The target is a bacterial ribose-5-phosphate isomerase.

Target sequence: MGAKPRKRTTADAPVRHGHHHVYVIRLDGAVVSHKSFRDANPQHHLLKACVYVGMTGLTPEERFRQHKRGYKSGKYVQQYGERLLPHLYDRYNPMTYREAVLREKRLTAHLRSLGFGVWQN

Starting minibinder sequence: QLTLVEKAYKLFKKIKKAYEKKFGKKPSRKVQRRLRIAIVREYAKINGLDYEPPPDYDDSEDSEALRQFISDFISENADEFRRLFRRRRQ

Co-folded model of the target and the binder:
Amino acid sequence: MGAKPRKRTTADAPVRHGHHHVYVIRLDGAVVSHKSFRDANPQHHLLKACVYVGMTGLTPEERFRQHKRGYKSGKYVQQYGERLLPHLYDRYNPMTYREAVLREKRLTAHLRSLGFGVWQN
Amino acid sequence: QLTLVEKAYKLFKKIKKAYEKKFGKKPSRKVQRRLRIAIVREYAKINGLDYEPPPDYDDSEDSEALRQFISDFISENADEFRRLFRRRRQ
């Protein structure tokens, strides 16, 4: 259950279907010590965070816990992952698998265009 | 030509080595984060940019010795900071 009783209002936005999620994790700035990260992010603006963008069939919170305990962890995420940044992704979730695959790519490109340092699998 | 990220990394390596020399130990992860933020703040100052550290950053934990060390390092290396961080686009 978990959800509180529904308020009687008209729908303000379309209900998304599916069980897949995109998510963004802030990475410790130490990740720039790795040449592969720097090479992937020549556009990284120093005033913008370093982040990881991923997609999962779990909740972002459960997937983040998996990363931190070392289960199928993305490169850099176990060591440098600090917290989820829901304001960057909440509005997209949930979605179908195919939609999440596409959204993951678009979100990565978007964040890079804003100057974030981004790691993705 | 170094990218901006590589210039910042070069300065970070230098301040980290200076810290180790002054305090006789490697900086902790918290100290390393503070050193990176100091470099970014100086970049912003040189270029007249606004910078707000991450919302979960709290520099109230800085010791007086750490603040003085950072101030001294920036002062002693001011020309290098300006040379590496001055934007060239006009």
């Amino acid at each position: 259950m978990g959800a509180k009783p529904r308020k009687r209002t008209t729908a303000d936005a379309p209900v998304r279907h599916g069980h897949h999620h995109v998510y963004v994790i802030r990475l410790d700035g130490a990740v720039v010590s790795h040449k592969s990260f720097r090479d992937a992010n020549p556009q990284h603006h120093l005033l913008k965070a370093c982040v990881y963008v991923g997609m999962t069939g779990l909740t972002p919170e459960e997937r983040f816990r998996q990363h931190k305990r070392g289960y199928k962890s993305g490169k850099y995420v176990q060591q440098y992952g600090e917290r989820l940044l829901p304001h960057l992704y909440d509005r997209y979730n949930p979605m179908t698998y195919r939609e999440a695959v596409l959204r993951e790519k678009r979100l990565t490109a978007h964040l890079r265009s804003l100057g974030f340092g981004v790691w993705q699998n | 030509q170094l990218t901006l990220v590589e210039k910042a990394y070069k300065l970070f390596k230098k301040i980290k080595k200076a810290y180790e020399k002054k305090f006789g130990k490697k900086p902790s992860r918290k100290v390393q984060r503070r050193l990176r933020i100091a470099i970014v703040r100086e970049y912003a100052k040189i270029n007249g940019l606004d910078y707000e550290p991450p919302p979960d950053y709290d520099d109230s934990e800085d010791s007086e010795a750490l603040r003085q060390f950072i101030s001294d390092f920036i002062s002693e290396n001011a020309d290098e900071f300006r040379r590496l961080f001055r934007r060239r686009r006009q």

Every structure and every effect on binding described here comes from a prediction model's assessment of the interface, and none has been measured.

The first mutant carries R33L, in helix 2 of the binder, and its predicted affinity is far lower than that of the starting design. The arginine lies near the target's R26, a like charge that might seem worth removing, yet with leucine the model cannot place the binder reliably. This unfavorable pairing does not explain the result, and the arginine presumably contributes something that outweighs it.

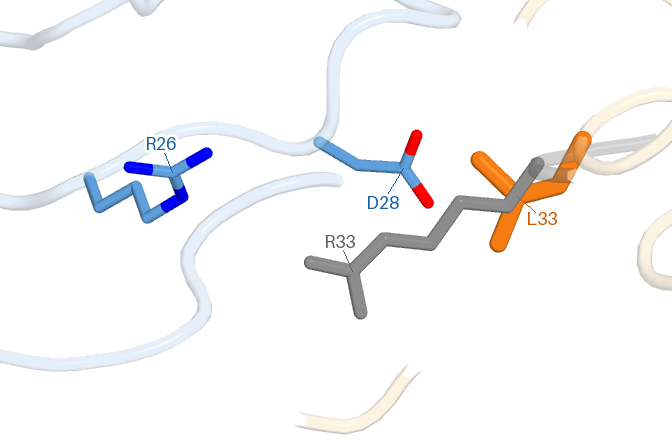
R33L is shown beside target residues R26 and D28, with the old side chain in gray, the new one in orange and the target's residues in blue. In every panel, a dashed line is a polar contact in that particular model; only those that persist from model to model count as bonds in the text.

R36H, on the same helix, leaves predicted affinity essentially unchanged. The arginine forms a salt bridge with the target's D28 and rests against G29 and A30, whereas histidine keeps only the contact with G29. Elsewhere, binder F12 reaches target A30 and binder R29 hydrogen-bonds to the backbone of target Q79, while binder E6 loses its hold on target R38. These gains and losses may cancel, and the starting design remains the running best.

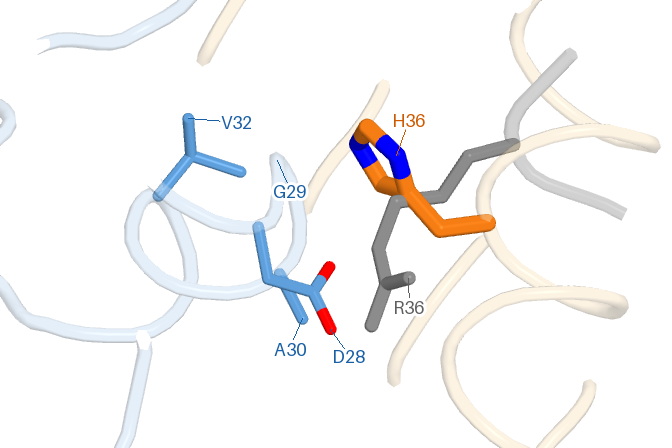
Position 36 of the binder, mutated in R36H, is shown with target residues D28, G29, A30 and V32.

With Y43S, also in helix 2, predicted affinity is much lower. The tyrosine lies against the target's L46, an exposed loop leucine that binder residues L4, A8, V40 and F85 also contact. The serine mutant yields no dependable binding mode, probably because so small and polar a side chain leaves a gap in this hydrophobic enclosure.

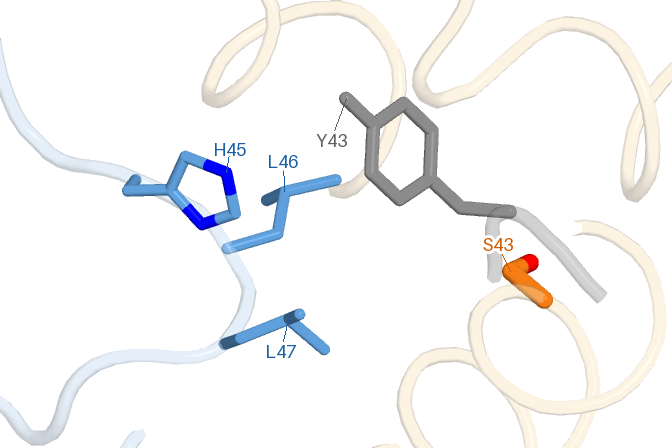
Y43S is drawn with target residues H45, L46 and L47.

Predicted affinity is also far lower for Y51L, in the loop after helix 2. The tyrosine covers the target's L47, and once it is replaced the position of the binder becomes uncertain. Since leucine is itself hydrophobic, the site appears to need something more, perhaps the reach or flat face of an aromatic ring.

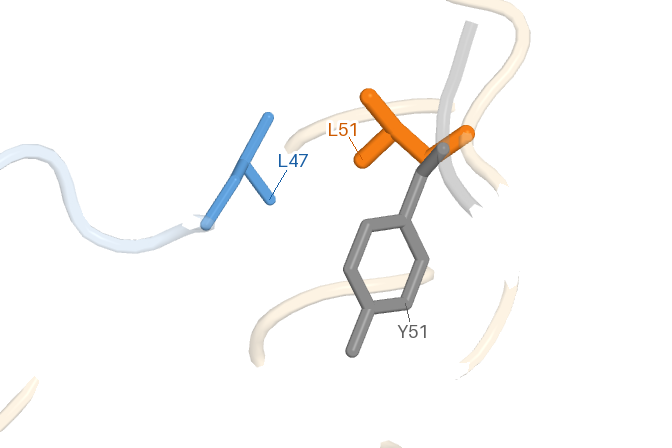
The binder's Y51L mutation appears next to target residue L47.

The helix 1 mutation E6D makes no appreciable difference to predicted affinity. Glutamate lies along the target's R38 and forms a salt bridge with it, but also sits near the like-charged D39. The shorter aspartate keeps the salt bridge without the other interactions, and binder V5 gains a contact with target V32. Either acid seems to serve, and the mutation is not retained.

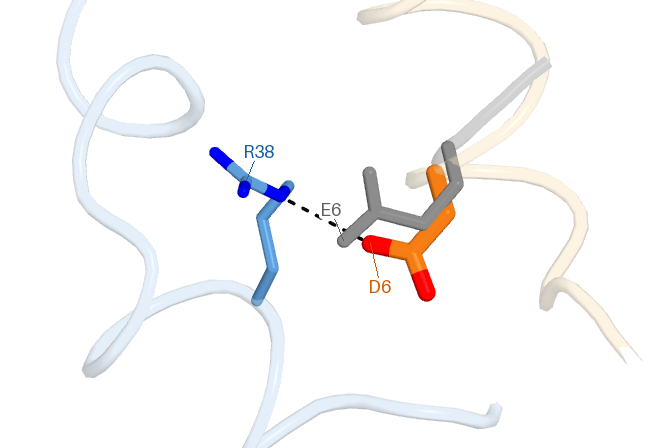
E6D is shown with the target's R38.

For S60G, further along the loop that holds Y51, predicted affinity is far higher. Neither serine nor glycine makes a lasting contact with the target, so the effect seems indirect. Binder Y57 now lies against the target's E82 and hydrogen-bonds to it, while binder V5 exchanges target H44 for V32. Glycine allows backbone conformations that are unfavorable for other residues, which may let the loop bring Y57 to the surface of the target. This mutant becomes the running best.

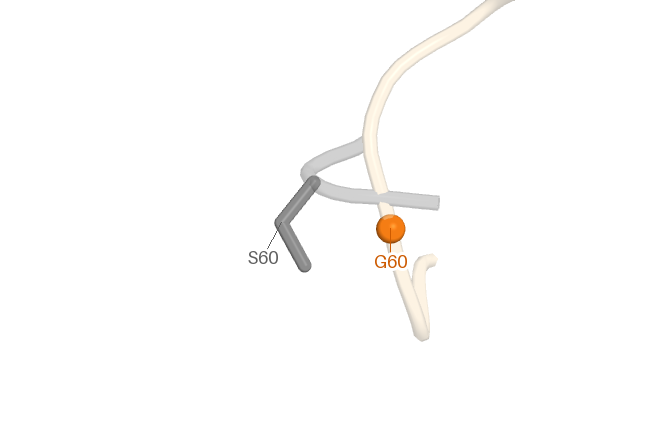
S60G is shown in the binder's loop, with no target residue near enough to be drawn.

Made on this new background, R33Y gives a much lower predicted affinity. In the running best, R33 forms salt bridges with the target's D28 and E82, which a neutral tyrosine cannot reproduce, and the mutant has no well-defined placement. Both aliphatic and aromatic replacements have now fared poorly, suggesting that the position benefits from a long, positively charged side chain near these acids.

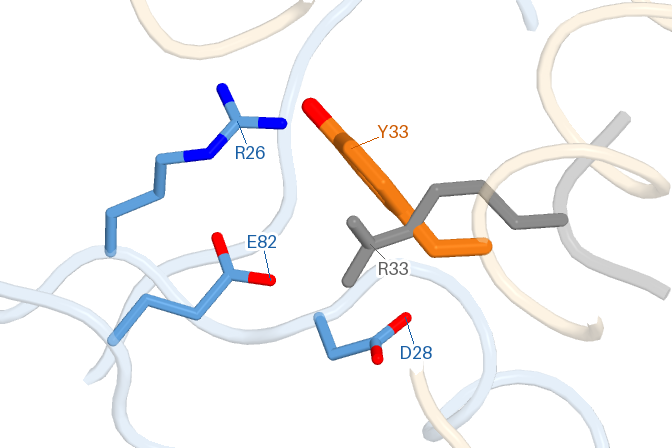
R33Y is drawn with target residues R26, D28 and E82.

Predicted affinity is higher with R36Y. In the running best, the arginine touches the target's G29 and A30 but no longer bridges to D28, so its charge may be of little use. Tyrosine keeps the contact with G29 and reaches V32. Binder F12 also meets target A30, binder V5 regains target H44, and binder K16 hydrogen-bonds to target S33. A broad ring plausibly suits this stretch of small, nonpolar helical residues, extending further than histidine did. The running best now carries both S60G and R36Y.

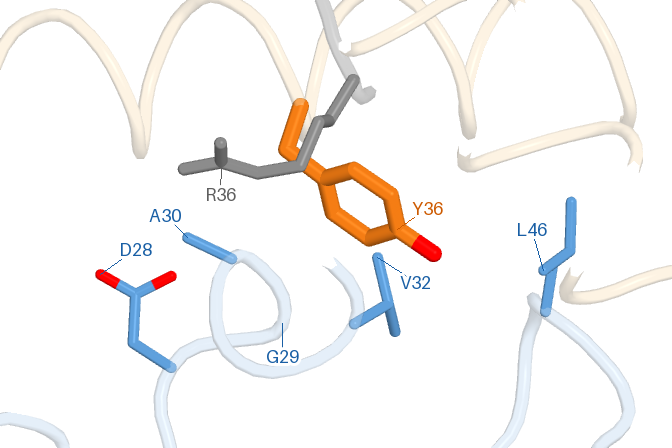
R36Y is shown among target residues D28, G29, A30, V32 and L46.

F12Y adds only a hydroxyl group to helix 1, yet predicted affinity is far lower. Both rings contact the target's A30, and the only interaction lost is the hydrogen bond from binder K16 to target S33. The hydroxyl may be poorly accommodated in nonpolar surroundings, but the contacts do not establish a cause.

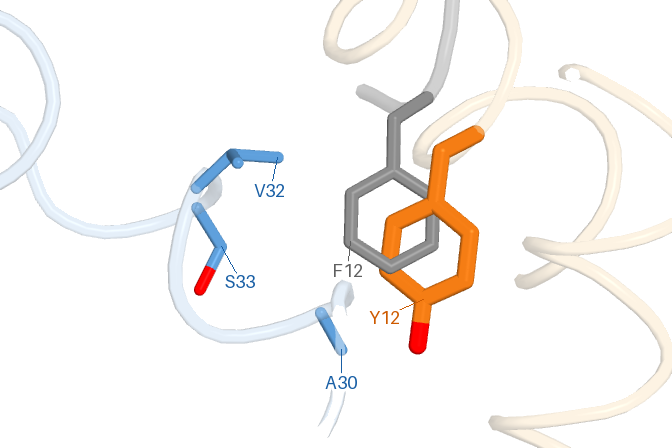
F12Y appears with target residues A30, V32 and S33.

The V5H mutant likewise has a much lower predicted affinity. Valine, near the start of helix 1, nestles among the target's V32, R38 and H44. With histidine the model finds no convincing arrangement of the complex, which suggests that this recess suits a compact hydrophobic group better than a larger, polar ring.

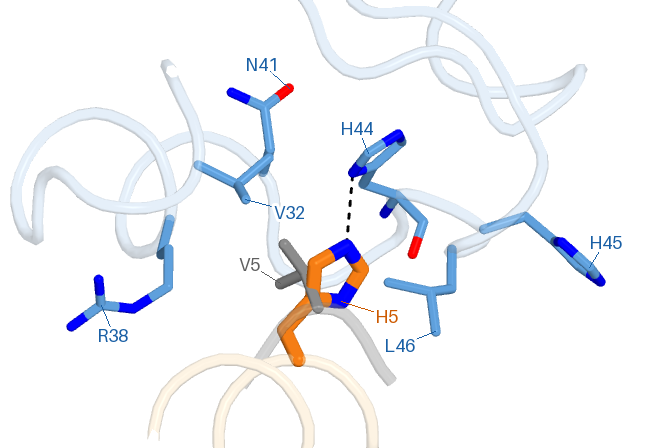
V5H is surrounded by target residues V32, R38, N41, H44, H45 and L46.

At the adjacent position, L4V leaves predicted affinity far lower. Valine still touches the target's L46, as leucine does, but its neighbors rearrange. Binder T3 loses target P42, binder V5 gains L46 and loses R38, and binder E6 is no longer near the like-charged D39. Valine is shorter and less favorable in a helix than leucine, so it may alter how the end of helix 1 is seated.

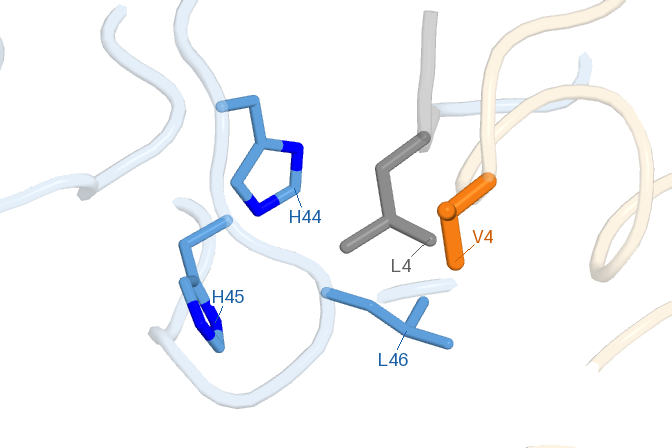
L4V is drawn beside target residues H44, H45 and L46.

A far lower predicted affinity also follows A8N, one turn further along helix 1. Asparagine preserves the alanine's contact with the target's L46, but binder T3, V5 and V40 lose target P42, V32 and L46, respectively. Like charges also approach each other, with binder R33 near target R26 and binder D56 near target E82. A bulkier, polar side chain probably crowds the hydrophobic enclosure and displaces the surrounding residues.

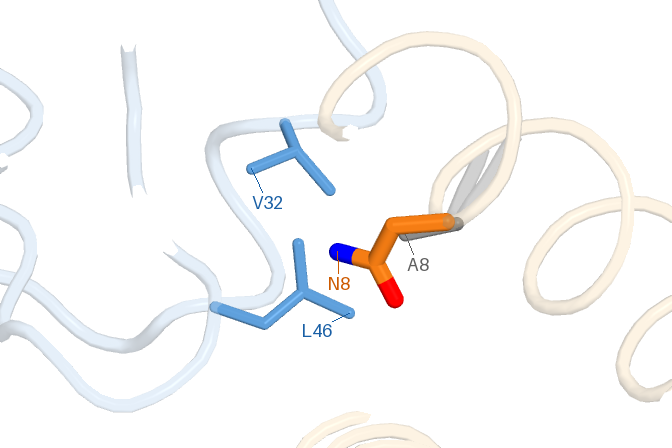
A8N is shown with target residues V32 and L46.

Predicted affinity is about the same after K16M, later in helix 1. The lysine's hydrogen bond to the target's S33 disappears, and methionine finds no steady partner. Binder F12 gains target S33 and binder Y36 gains target A30, while binder P54 leaves target R26 and binder R33 approaches it. The hydrogen bond thus appears dispensable, making its loss an unlikely sole explanation for the F12Y result. The running best keeps its lysine.

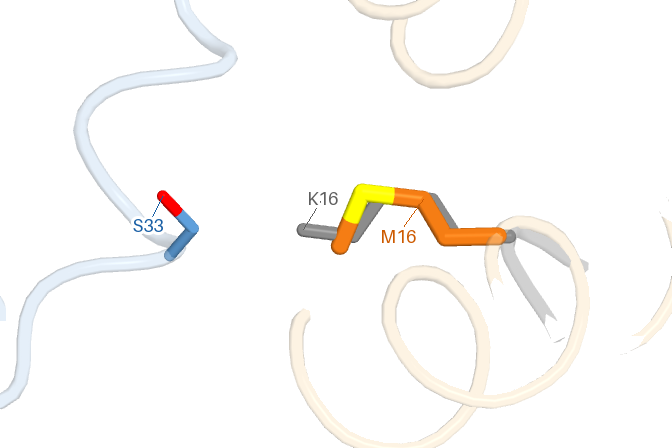
K16M appears alongside the target's S33.

L49I, in the loop after helix 2, gives a lower predicted affinity. Both isomers contact the target's L47, and nothing else is gained or lost, so the contacts leave the difference unexplained. One possibility is that isoleucine's branch next to the backbone fits this loop less comfortably.

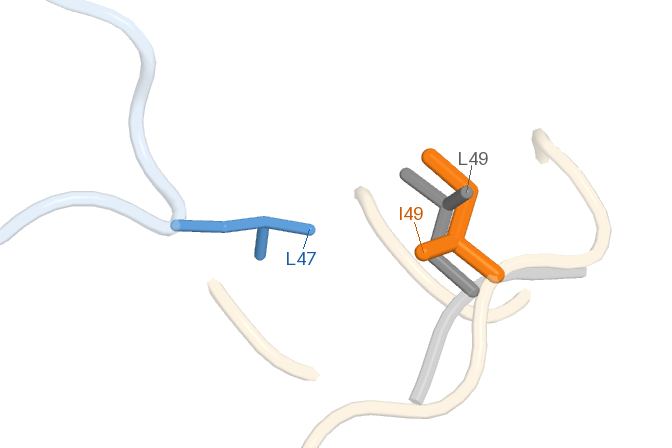
L49I is drawn with target residue L47.

With L49Y at the same position, predicted affinity holds roughly level. Tyrosine takes over the leucine's contact with the target's L47 without other changes. The site evidently has room for a larger group, and because leucine and tyrosine both branch further from the backbone than isoleucine, shape may matter more than size. Leucine stays in the running best.

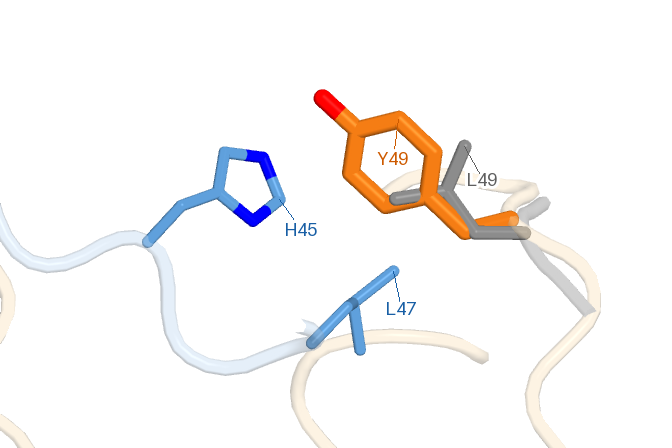
L49Y is shown near target residues H45 and L47.

Predicted affinity is lower for the loop mutation Y57D. Tyrosine rests against the target's E82 and hydrogen-bonds to it, whereas aspartate makes no persistent contact, and the neighboring binder D56 loses its salt bridge to target R26. A short acid is presumably a poor partner for glutamate and may pull the loop away. This is consistent with Y57 contributing to the earlier gain from S60G.

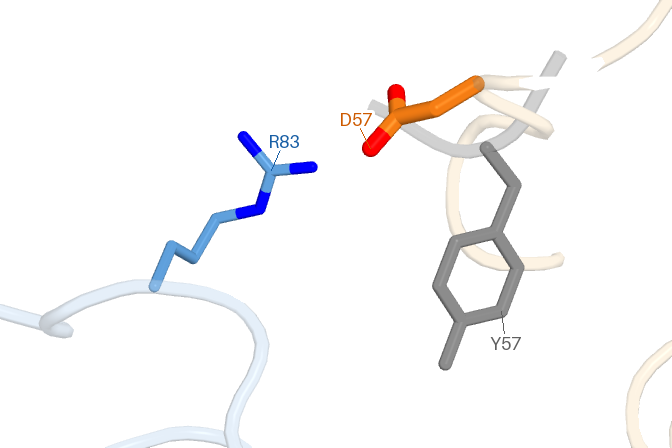
Y57D is shown with target residue R83, with the old binder laid onto the new pose.

F85W, in helix 3, results in a far lower predicted affinity. Tryptophan contacts the target's L46 just as phenylalanine does, and the only new feature is that binder R33 lies near the like-charged target R26. That also happens in K16M without penalty, so the contacts explain little. The larger ring may overfill the space around L46 or disturb the binder's own core.

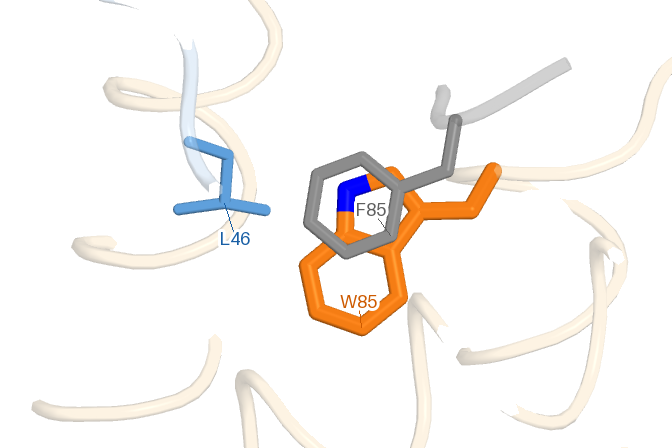
F85W is drawn next to the target's L46.

The best design overall carries S60G and R36Y. Its interface is modelled with confidence, and its predicted affinity is far higher than that of the starting design.

Final minibinder sequence: QLTLVEKAYKLFKKIKKAYEKKFGKKPSRKVQRRLYIAIVREYAKINGLDYEPPPDYDDGEDSEALRQFISDFISENADEFRRLFRRRRQ

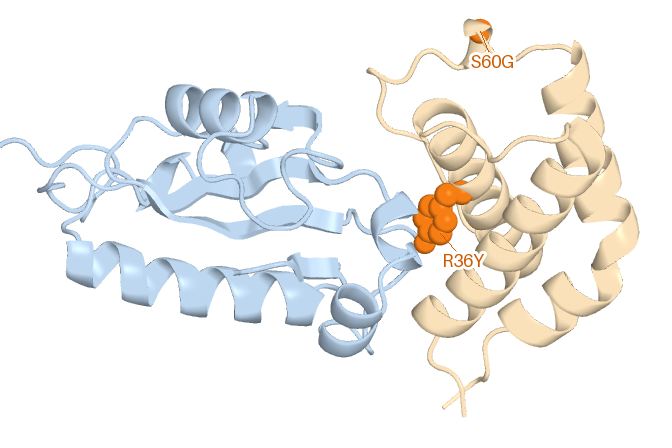
The whole final complex is shown with the target in pale blue, the binder in pale orange and the side chains that differ from the start as orange spheres.

Above all, the predictions favor a close hydrophobic fit around the target's L46 and L47. Binder L4, A8, V40, Y43 and F85 enclose L46, with leucine preferred at 4, a small residue at 8, a large ring at 43 and phenylalanine over tryptophan at 85. L47 is covered by Y43, Y51 and either leucine or tyrosine at 49. Along the target's helical surface from G29 to R38, they favor a compact valine at binder position 5, phenylalanine at 12 and tyrosine at 36, with Y9 also making contact, while positions 6 and 16 tolerate the changes tried.

At the charged edge formed by the target's R26, D28 and E82, the favored binder keeps arginine at 33 and places D56 opposite R26 and Y57 against E82, apparently helped by glycine at 60. The predictions argue against removing the charge at 33, putting an acid at 57, introducing polar groups at 5, 8, 12 or 43, and using residues that branch next to the backbone at 4 or 49. Even a conservative mutation that preserves a contact can substantially lower predicted affinity at this interface.